Biochemist: What is the target?

Structural biologist: A CdiA-CT RNase A domain-containing protein from the bacterium Paraburkholderia, possibly just one domain of it.

Biochemist: And the site? Here are the sequences.

Target: MKKSLHRNIRIRLLRTSVFSTVACALALTMLNAAAQTCLPPANGNWAQWLGQQESAGGHAVRCHVGKSESGLIGRIINRGGGKGDTCAPYPEAASSFTDAKTMLRAISDAIKTSAPGAVTGPNGRTTLTGRSEQKVGLVVETFTGKDPSKNRSPCDANKGFVCQGTRNWVAVIEKNDADCFLLTAYPK

Starting minibinder, 67 residues: MTRKEIILEFIKKLKKELGPDAKLIDWHYREKNQYGQPVVEIIFENKKTGEVVVKKYKYKDVKKYVL

Computed backbone of the complex, before any changes:
Amino acid sequence: MKKSLHRNIRIRLLRTSVFSTVACALALTMLNAAAQTCLPPANGNWAQWLGQQESAGGHAVRCHVGKSESGLIGRIINRGGGKGDTCAPYPEAASSFTDAKTMLRAISDAIKTSAPGAVTGPNGRTTLTGRSEQKVGLVVETFTGKDPSKNRSPCDANKGFVCQGTRNWVAVIEKNDADCFLLTAYPK
Amino acid sequence: MTRKEIILEFIKKLKKELGPDAKLIDWHYREKNQYGQPVVEIIFENKKTGEVVVKKYKYKDVKKYVL
Repeated sequence: MKKSLHRNIRIRLLRTSVFSTVACALALTMLNAAAQTCLPPANGNWAQWLGQQESAGGHAVRCHVGKSESGLIGRIINRGGGKGDTCAPYPEAASSFTDAKTMLRAISDAIKTSAPGAVTGPNGRTTLTGRSEQKVGLVVETFTGKDPSKNRSPCDANKGFVCQGTRNWVAVIEKNDADCFLLTAYPK
Repeated sequence: MTRKEIILEFIKKLKKELGPDAKLIDWHYREKNQYGQPVVEIIFENKKTGEVVVKKYKYKDVKKYVL
């Protein structure tokens, strides 16, 4: 057991000294880590933070970041159903941020402007929506011919699909007793 | 039926219940939630309003419903 626990325990145990020093220190450390896991770090170990979201159960990076037009079409029709495919197939729309930096900037800006309770509120899911000043990514949908014709262009890779750059995005944060993490994020 | 097929059949039934404006955006199987149980998470978007709805189910309940 590390000797530095004494300092952390004094800071965190103002309520009582009745409990075991080791157990309380570990519990407080775990609670602090959980509270920070759905907020992007102010001082940027962004890659580690994104990896932690994916490890907690999120899929924003693996499914919605840096995907090509052809890759998104492939997800819709399940062309990539081979080994290593971790993105669930047959969505009616598939989308991707241009890159991880674009996604992170959008989410970070929205968190900075949100009321504190919007992100850290009751257990459940918090849905953040936003519209960035610049396009954040690409949305691909099957062309039905009955689509409202929002002036969407056929995809270059396959005219059976419509492709649209967008400034709009969604992020879904899941909070429970043990965890708070980015469940998913995608352009819309 | 495979796990993927079971979940897709469940989603088909959900879409019928939610109505014609529900658009399937995403779904994900997770081996363990905070209680160690397999879960399915499904995201729909309303075609008319753009509202996002996230549904979460224990996989055992999904399986029981379909099978």

Structural biologist: The site spans target strands carrying Arg125, Val172, Glu174 and Tyr186, helical residues His59 and His64, and loops, notably Ala88 to Ala93. The binder meets it mainly with three strands and its first helix. Every structure and outcome here is computed, not measured.

Biochemist: In the first trial, which way do the binder mutations Gln34Glu and Glu41Phe push binding?

Structural biologist: Upward, by prediction. Loop residue 34 touches target Asn176 either way. In the second strand, Glu41 sits near the like-charged target Glu174, whereas Phe41 rests against both Glu174 and Leu183. Trading repulsion for nonpolar contact plausibly helps, though neither mutation is isolated. Both carry forward into the current lead.

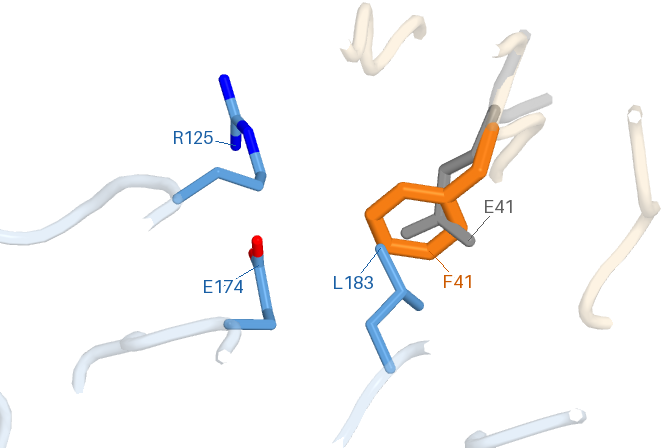
Glu41Phe near target Arg125, Glu174 and Leu183, with the old side chain gray, the new one orange and target residues blue. Only one of the repeated predictions is pictured each time, with dashes for its possible hydrogen bonds; a bond that most other predictions lack is treated as absent in the text.

Biochemist: What consequence do Lys23Asp and Leu24Ser have for binding?

Structural biologist: It is predicted to become far weaker, with no reliable bound arrangement. In the lead's first strand, Lys23 forms a salt bridge with target Glu141, while Leu24 lies against target Pro91 and Glu92 and hydrogen-bonds to Glu92 through its backbone. Aspartate would face acidic neighbors, and serine offers little nonpolar surface.

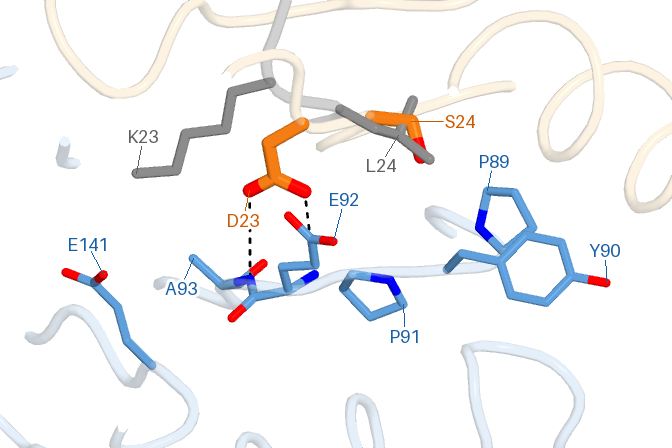
Lys23Asp and Leu24Ser, with target Pro91, Glu92 and Glu141.

Biochemist: Would Leu24Tyr with Asp26Gly make the binder better?

Structural biologist: Probably not; it looks far worse, and the model cannot place it confidently. Asp26, also in the first strand, hydrogen-bonds to target His64 and pairs with target Arg75. Glycine has no side chain for either job, and tyrosine may be too bulky for Leu24's place.

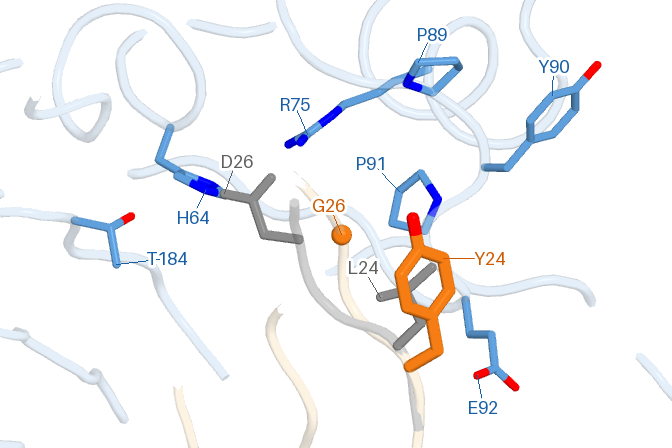
Leu24Tyr and Asp26Gly laid onto the earlier pose, near target His64, Arg75, Pro91 and Glu92.

Biochemist: How do Asp26Glu and Lys56Tyr change affinity?

Structural biologist: They probably raise it, according to the model. The longer Glu26 gives up target Arg75 but hydrogen-bonds to target His59, His64 and Thr184. In the third strand, Tyr56 lies against target Arg125, replacing a lysine that paired with target Glu174; binder Arg30 takes over that salt bridge. Extra reach and a ring against arginine could both contribute. This becomes the current lead.

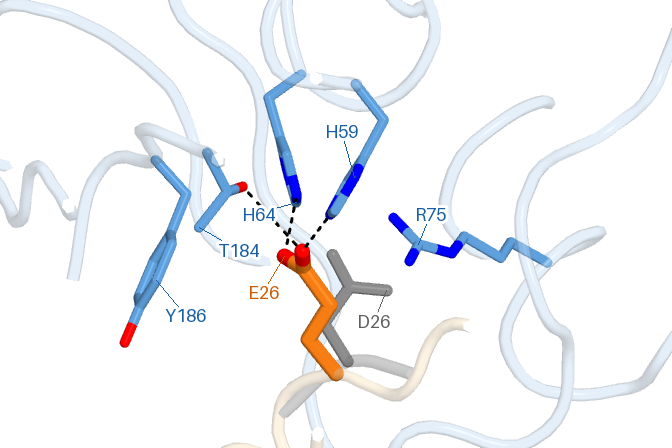
Asp26Glu among target His59, His64, Arg75 and Thr184.

Biochemist: In which direction do Leu8Met and Glu26Gln move binding?

Structural biologist: Sharply downward, the prediction says, leaving no dependable pose. In the lead, helix residue Leu8 touches target Tyr90. Glutamine keeps Glu26's length but loses its charge, which may matter beside the target's histidines. The more flexible methionine could also be responsible.

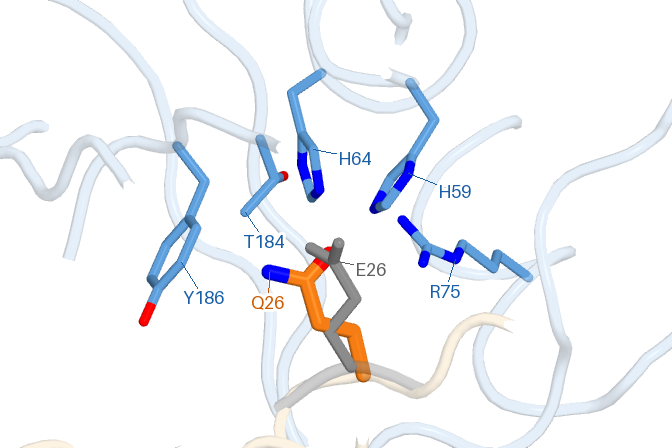
Glu26Gln laid onto the earlier pose, near target His59, His64 and Thr184.

Biochemist: What happens to binding with Arg30Val and Val54Met?

Structural biologist: It is expected to become much weaker. Valine at first-strand position 30 loses the salt bridge to target Glu174. Met54, in the third strand, still touches target Arg125 and Val172, but binder Val52 loses contact with target Val170. Perhaps the longer side chain nudges that strand away.

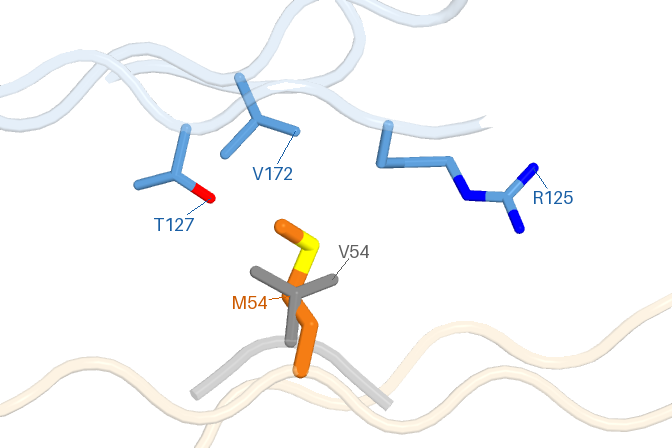
Val54Met beside target Arg125, Thr127 and Val172.

Biochemist: Would Ala22Leu and Leu24Pro improve the binder?

Structural biologist: Probably not; the prediction is far worse. First-strand Ala22 only grazes target Glu92, and leucine there finds no lasting partner. Pro24 touches target Tyr90 instead of Pro91 and Glu92, and the hydrogen bonds to Glu92 vanish, consistent with proline lacking a backbone NH. The binder's helix gains contacts with target Asn78, Arg79 and Tyr90, apparently without compensating.

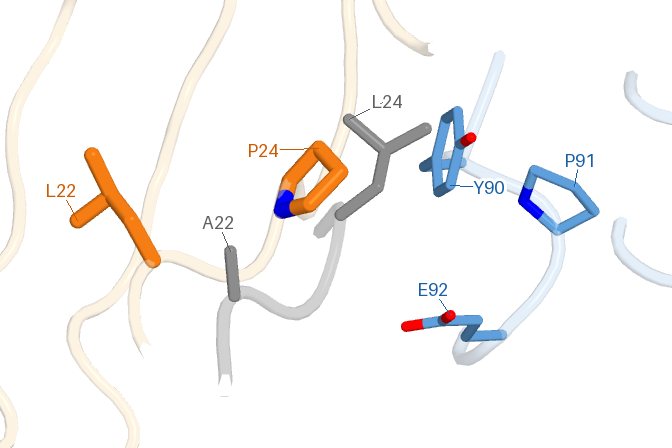
Leu24Pro and Ala22Leu beside target Tyr90, Pro91 and Glu92.

Biochemist: What do Glu31Pro and Phe41Trp do to affinity?

Structural biologist: They probably raise it, in the prediction. Trp41 keeps phenylalanine's contacts with target His59 and Leu183 and adds Thr184, suggesting that the larger ring fills the space better. Loop position 31 makes no persistent target contact either way, although proline might stiffen the loop. Both mutations join the current lead.

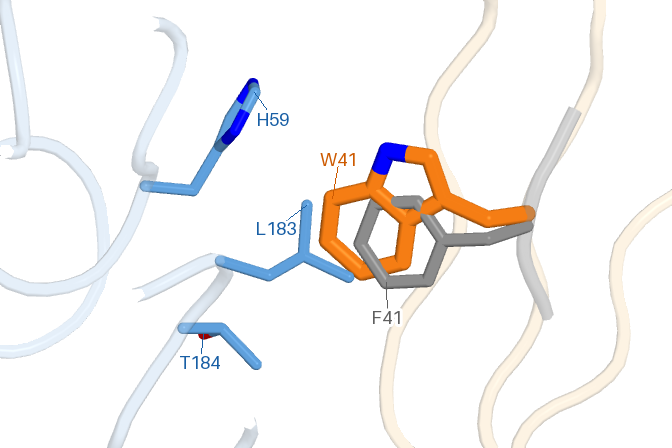
Phe41Trp with target His59, Leu183 and Thr184.

Biochemist: Which way do Lys15Arg and Glu26Lys push binding?

Structural biologist: Steeply downward, as modelled, with no trustworthy placement. Helix residue Lys15 pairs with target Glu92, as arginine could in principle. Lys26, however, reverses the charge of a side chain that hydrogen-bonds to target His64 and Thr184, making it the likelier cause.

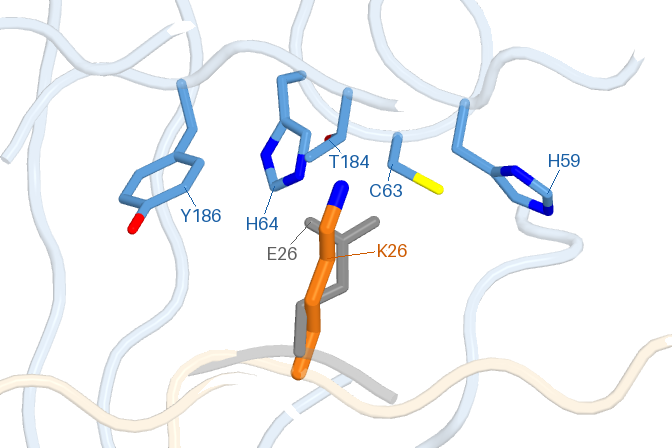
Glu26Lys laid onto the earlier pose, near target His59, His64 and Thr184.

Biochemist: What consequence does Lys15Arg have together with Leu8Ser?

Structural biologist: Predicted binding becomes weaker. Arg15 does keep the salt bridge to target Glu92, but little Ser8 loses target Tyr90, and binder Lys4 leaves target Pro89. The helix seems to need nonpolar bulk here. Since Arg15 is compatible with a bound pose, suspicion of Lys26 in the previous trial grows.

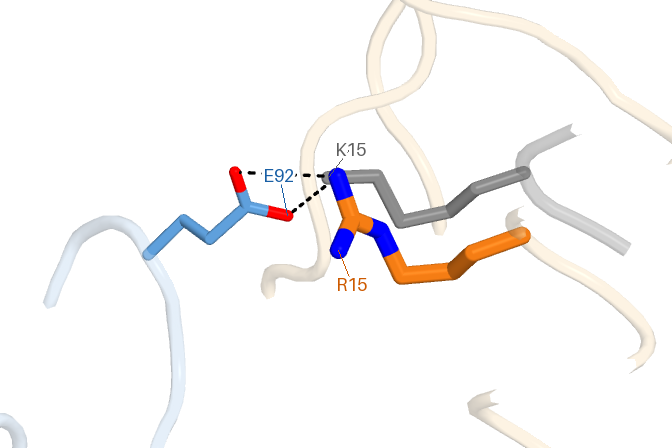
Lys15Arg beside target Glu92.

Biochemist: Would Trp27Val and Tyr56Leu make a better binder?

Structural biologist: Probably not; it looks far worse in the model. First-strand Trp27 touches target Ala88 and donates a hydrogen bond to the backbone of target Pro89; valine keeps only the Ala88 contact. Leu56 merely brushes target Arg125 and Glu174, and binder Arg30 loses its salt bridge. Either missing ring could matter.

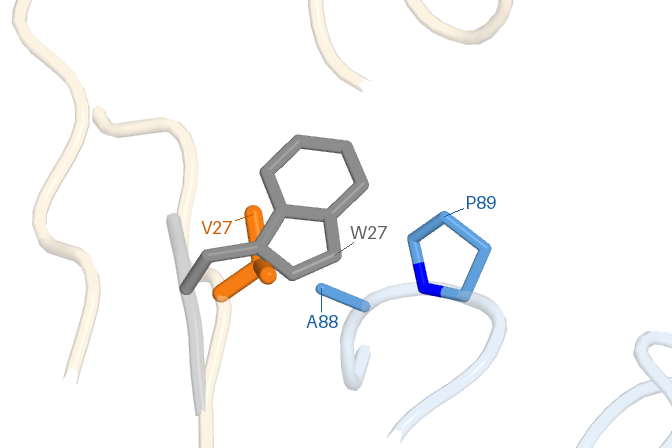
Trp27Val beside target Ala88 and Pro89.

Biochemist: How do Glu45Gln and Tyr56Gln change affinity?

Structural biologist: They probably lower it greatly, by prediction. Second-strand Gln45 makes closer contact with target Lys188 than glutamate does, though without its charge. Gln56 hardly reaches target Arg125, and binder Trp41 loses target His59. As with leucine, the lack of a flat ring against the arginine may be costly.

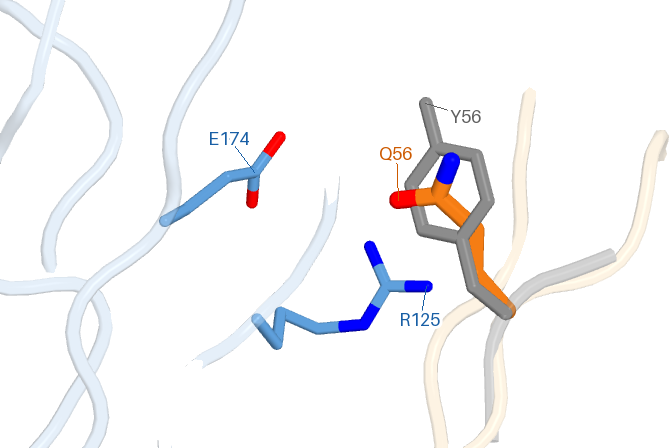
Tyr56Gln near target Arg125 and Glu174.

Biochemist: In which direction do Ile25Val and Glu26Asp push binding?

Structural biologist: Downward, in the prediction. First-strand Val25 still touches target Tyr186. Asp26 hydrogen-bonds to target His59, His64 and Thr184 and regains Arg75, but lacks glutamate's close packing against His64 and Thr184. Shortening both side chains may loosen the fit, despite those polar contacts.

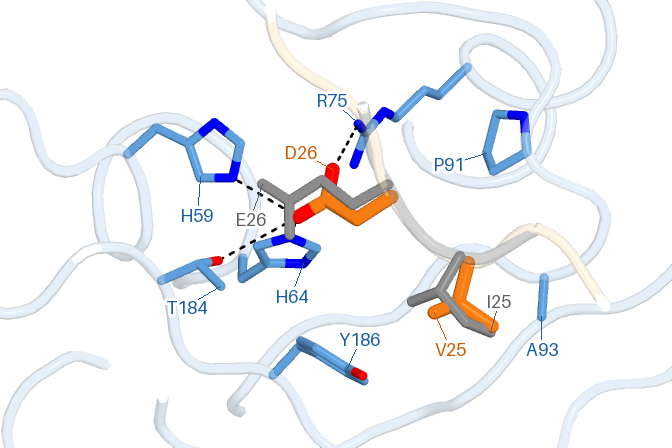
Glu26Asp and Ile25Val, with target His59, His64, Arg75, Thr184 and Tyr186.

Biochemist: What follows for binding from Glu34Ser and Glu45Asn?

Structural biologist: It is computed to become weaker. Ser34 escapes the like charges of target Glu174 and Asp177 and hydrogen-bonds to target Asp179, but gives up Asn176. Asn45, like glutamate, only skims target Lys188, and binder Val54 loses target Val172. These mixed changes do not clearly explain the result.

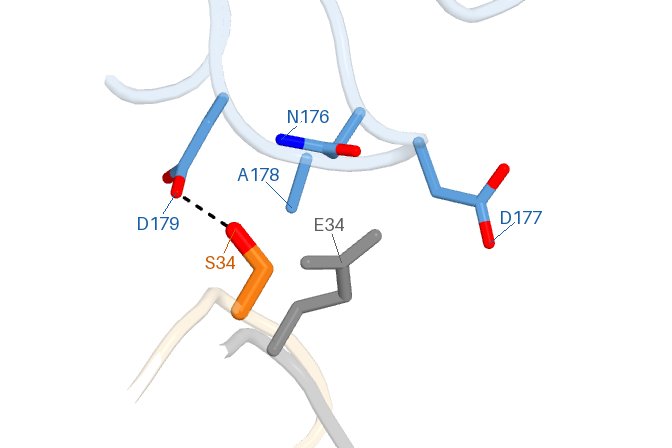
Glu34Ser near target Asn176, Asp177 and Asp179.

Biochemist: Would Glu34Ile and Val52Asn make the binder better?

Structural biologist: Probably not; it looks far worse, and its predicted position is unreliable. In the lead, third-strand Val52 nestles against target Thr127 and Val170, where a polar amide may fit poorly. Isoleucine, meanwhile, puts a greasy side chain beside a polar target loop.

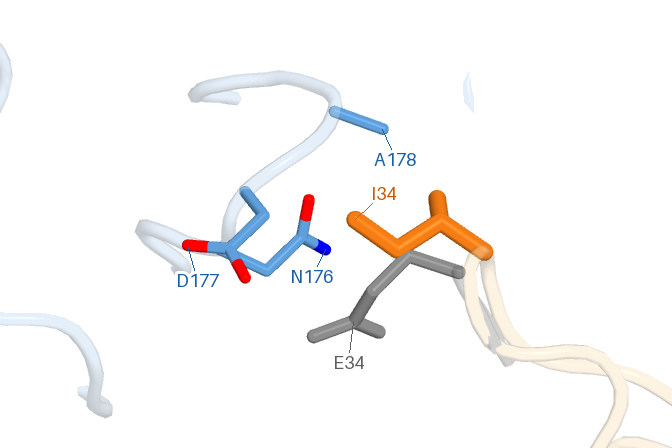
Glu34Ile laid onto the earlier pose, near target Asn176, Asp177 and Ala178.

Biochemist: How do Trp27Phe and Val54Ala affect affinity?

Structural biologist: They probably lower it a great deal, says the model. Phe27 retains target Ala88 but has no ring NH to bond with the target's Pro89 backbone. Ala54 retains target Arg125 but falls short of Val172. Binder Arg30 also loses its salt bridge to target Glu174.

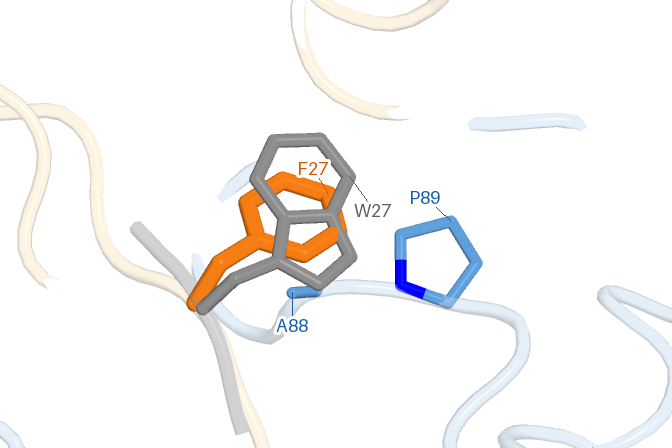
Trp27Phe beside target Ala88 and Pro89.

Biochemist: Which way does Val54Ala push binding when paired with Ile25Leu?

Structural biologist: Far downward, by prediction. Leu25 keeps the contact with target Tyr186, while Ala54 again misses target Val172 and binder Arg30 again loses target Glu174. The repetition points toward the alanine, though it never appears alone.

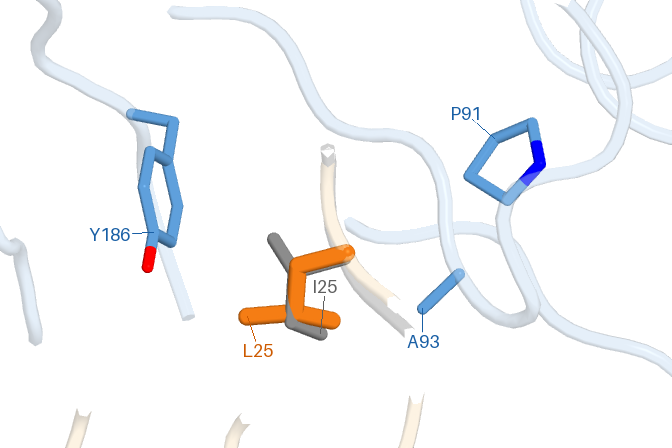
Ile25Leu with target Pro91, Ala93 and Tyr186.

Biochemist: Which design is best overall?

Structural biologist: The one from the Glu31Pro and Phe41Trp trial. Relative to the start, it carries Asp26Glu, Glu31Pro, Gln34Glu, Glu41Trp and Lys56Tyr. Its predicted binding is far better, and its interface is modelled with confidence.

Final sequence: MTRKEIILEFIKKLKKELGPDAKLIEWHYRPKNEYGQPVVWIIFENKKTGEVVVKYYKYKDVKKYVL

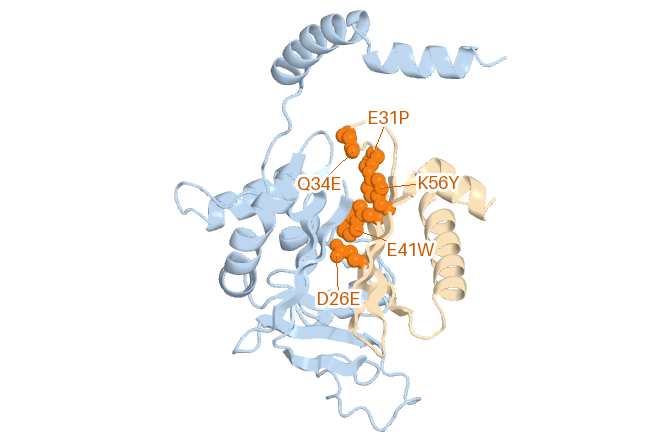
The final complex, with the target pale blue, the binder pale orange and side chains that differ from the start as orange spheres.

Biochemist: So what does this target want from a binder?

Structural biologist: With the caution that all mutations come in pairs, the predictions favor a well-seated first strand: Lys23 facing target Glu141, Leu24 with its backbone bonded to target Glu92, Ile25 against target Tyr186, and Glu26 reaching target His64 and Thr184. Trp27 supplies a hydrogen bond to the target's Pro89 backbone, and Arg30 a positive charge for target Glu174.

Elsewhere they favor aromatic rings at binder positions 41, against target His59, Leu183 and Thr184, and 56, against target Arg125. Compact valines at 52 and 54 suit target Val170 and Val172. In the helix, Leu8 covers target Tyr90 and Lys15 pairs with target Glu92.

They argue against proline at binder position 24, a neutral or positive residue at 26, losing the rings at 27 or 56, polar residues at 8 or 52, and either shrinking or lengthening Val54.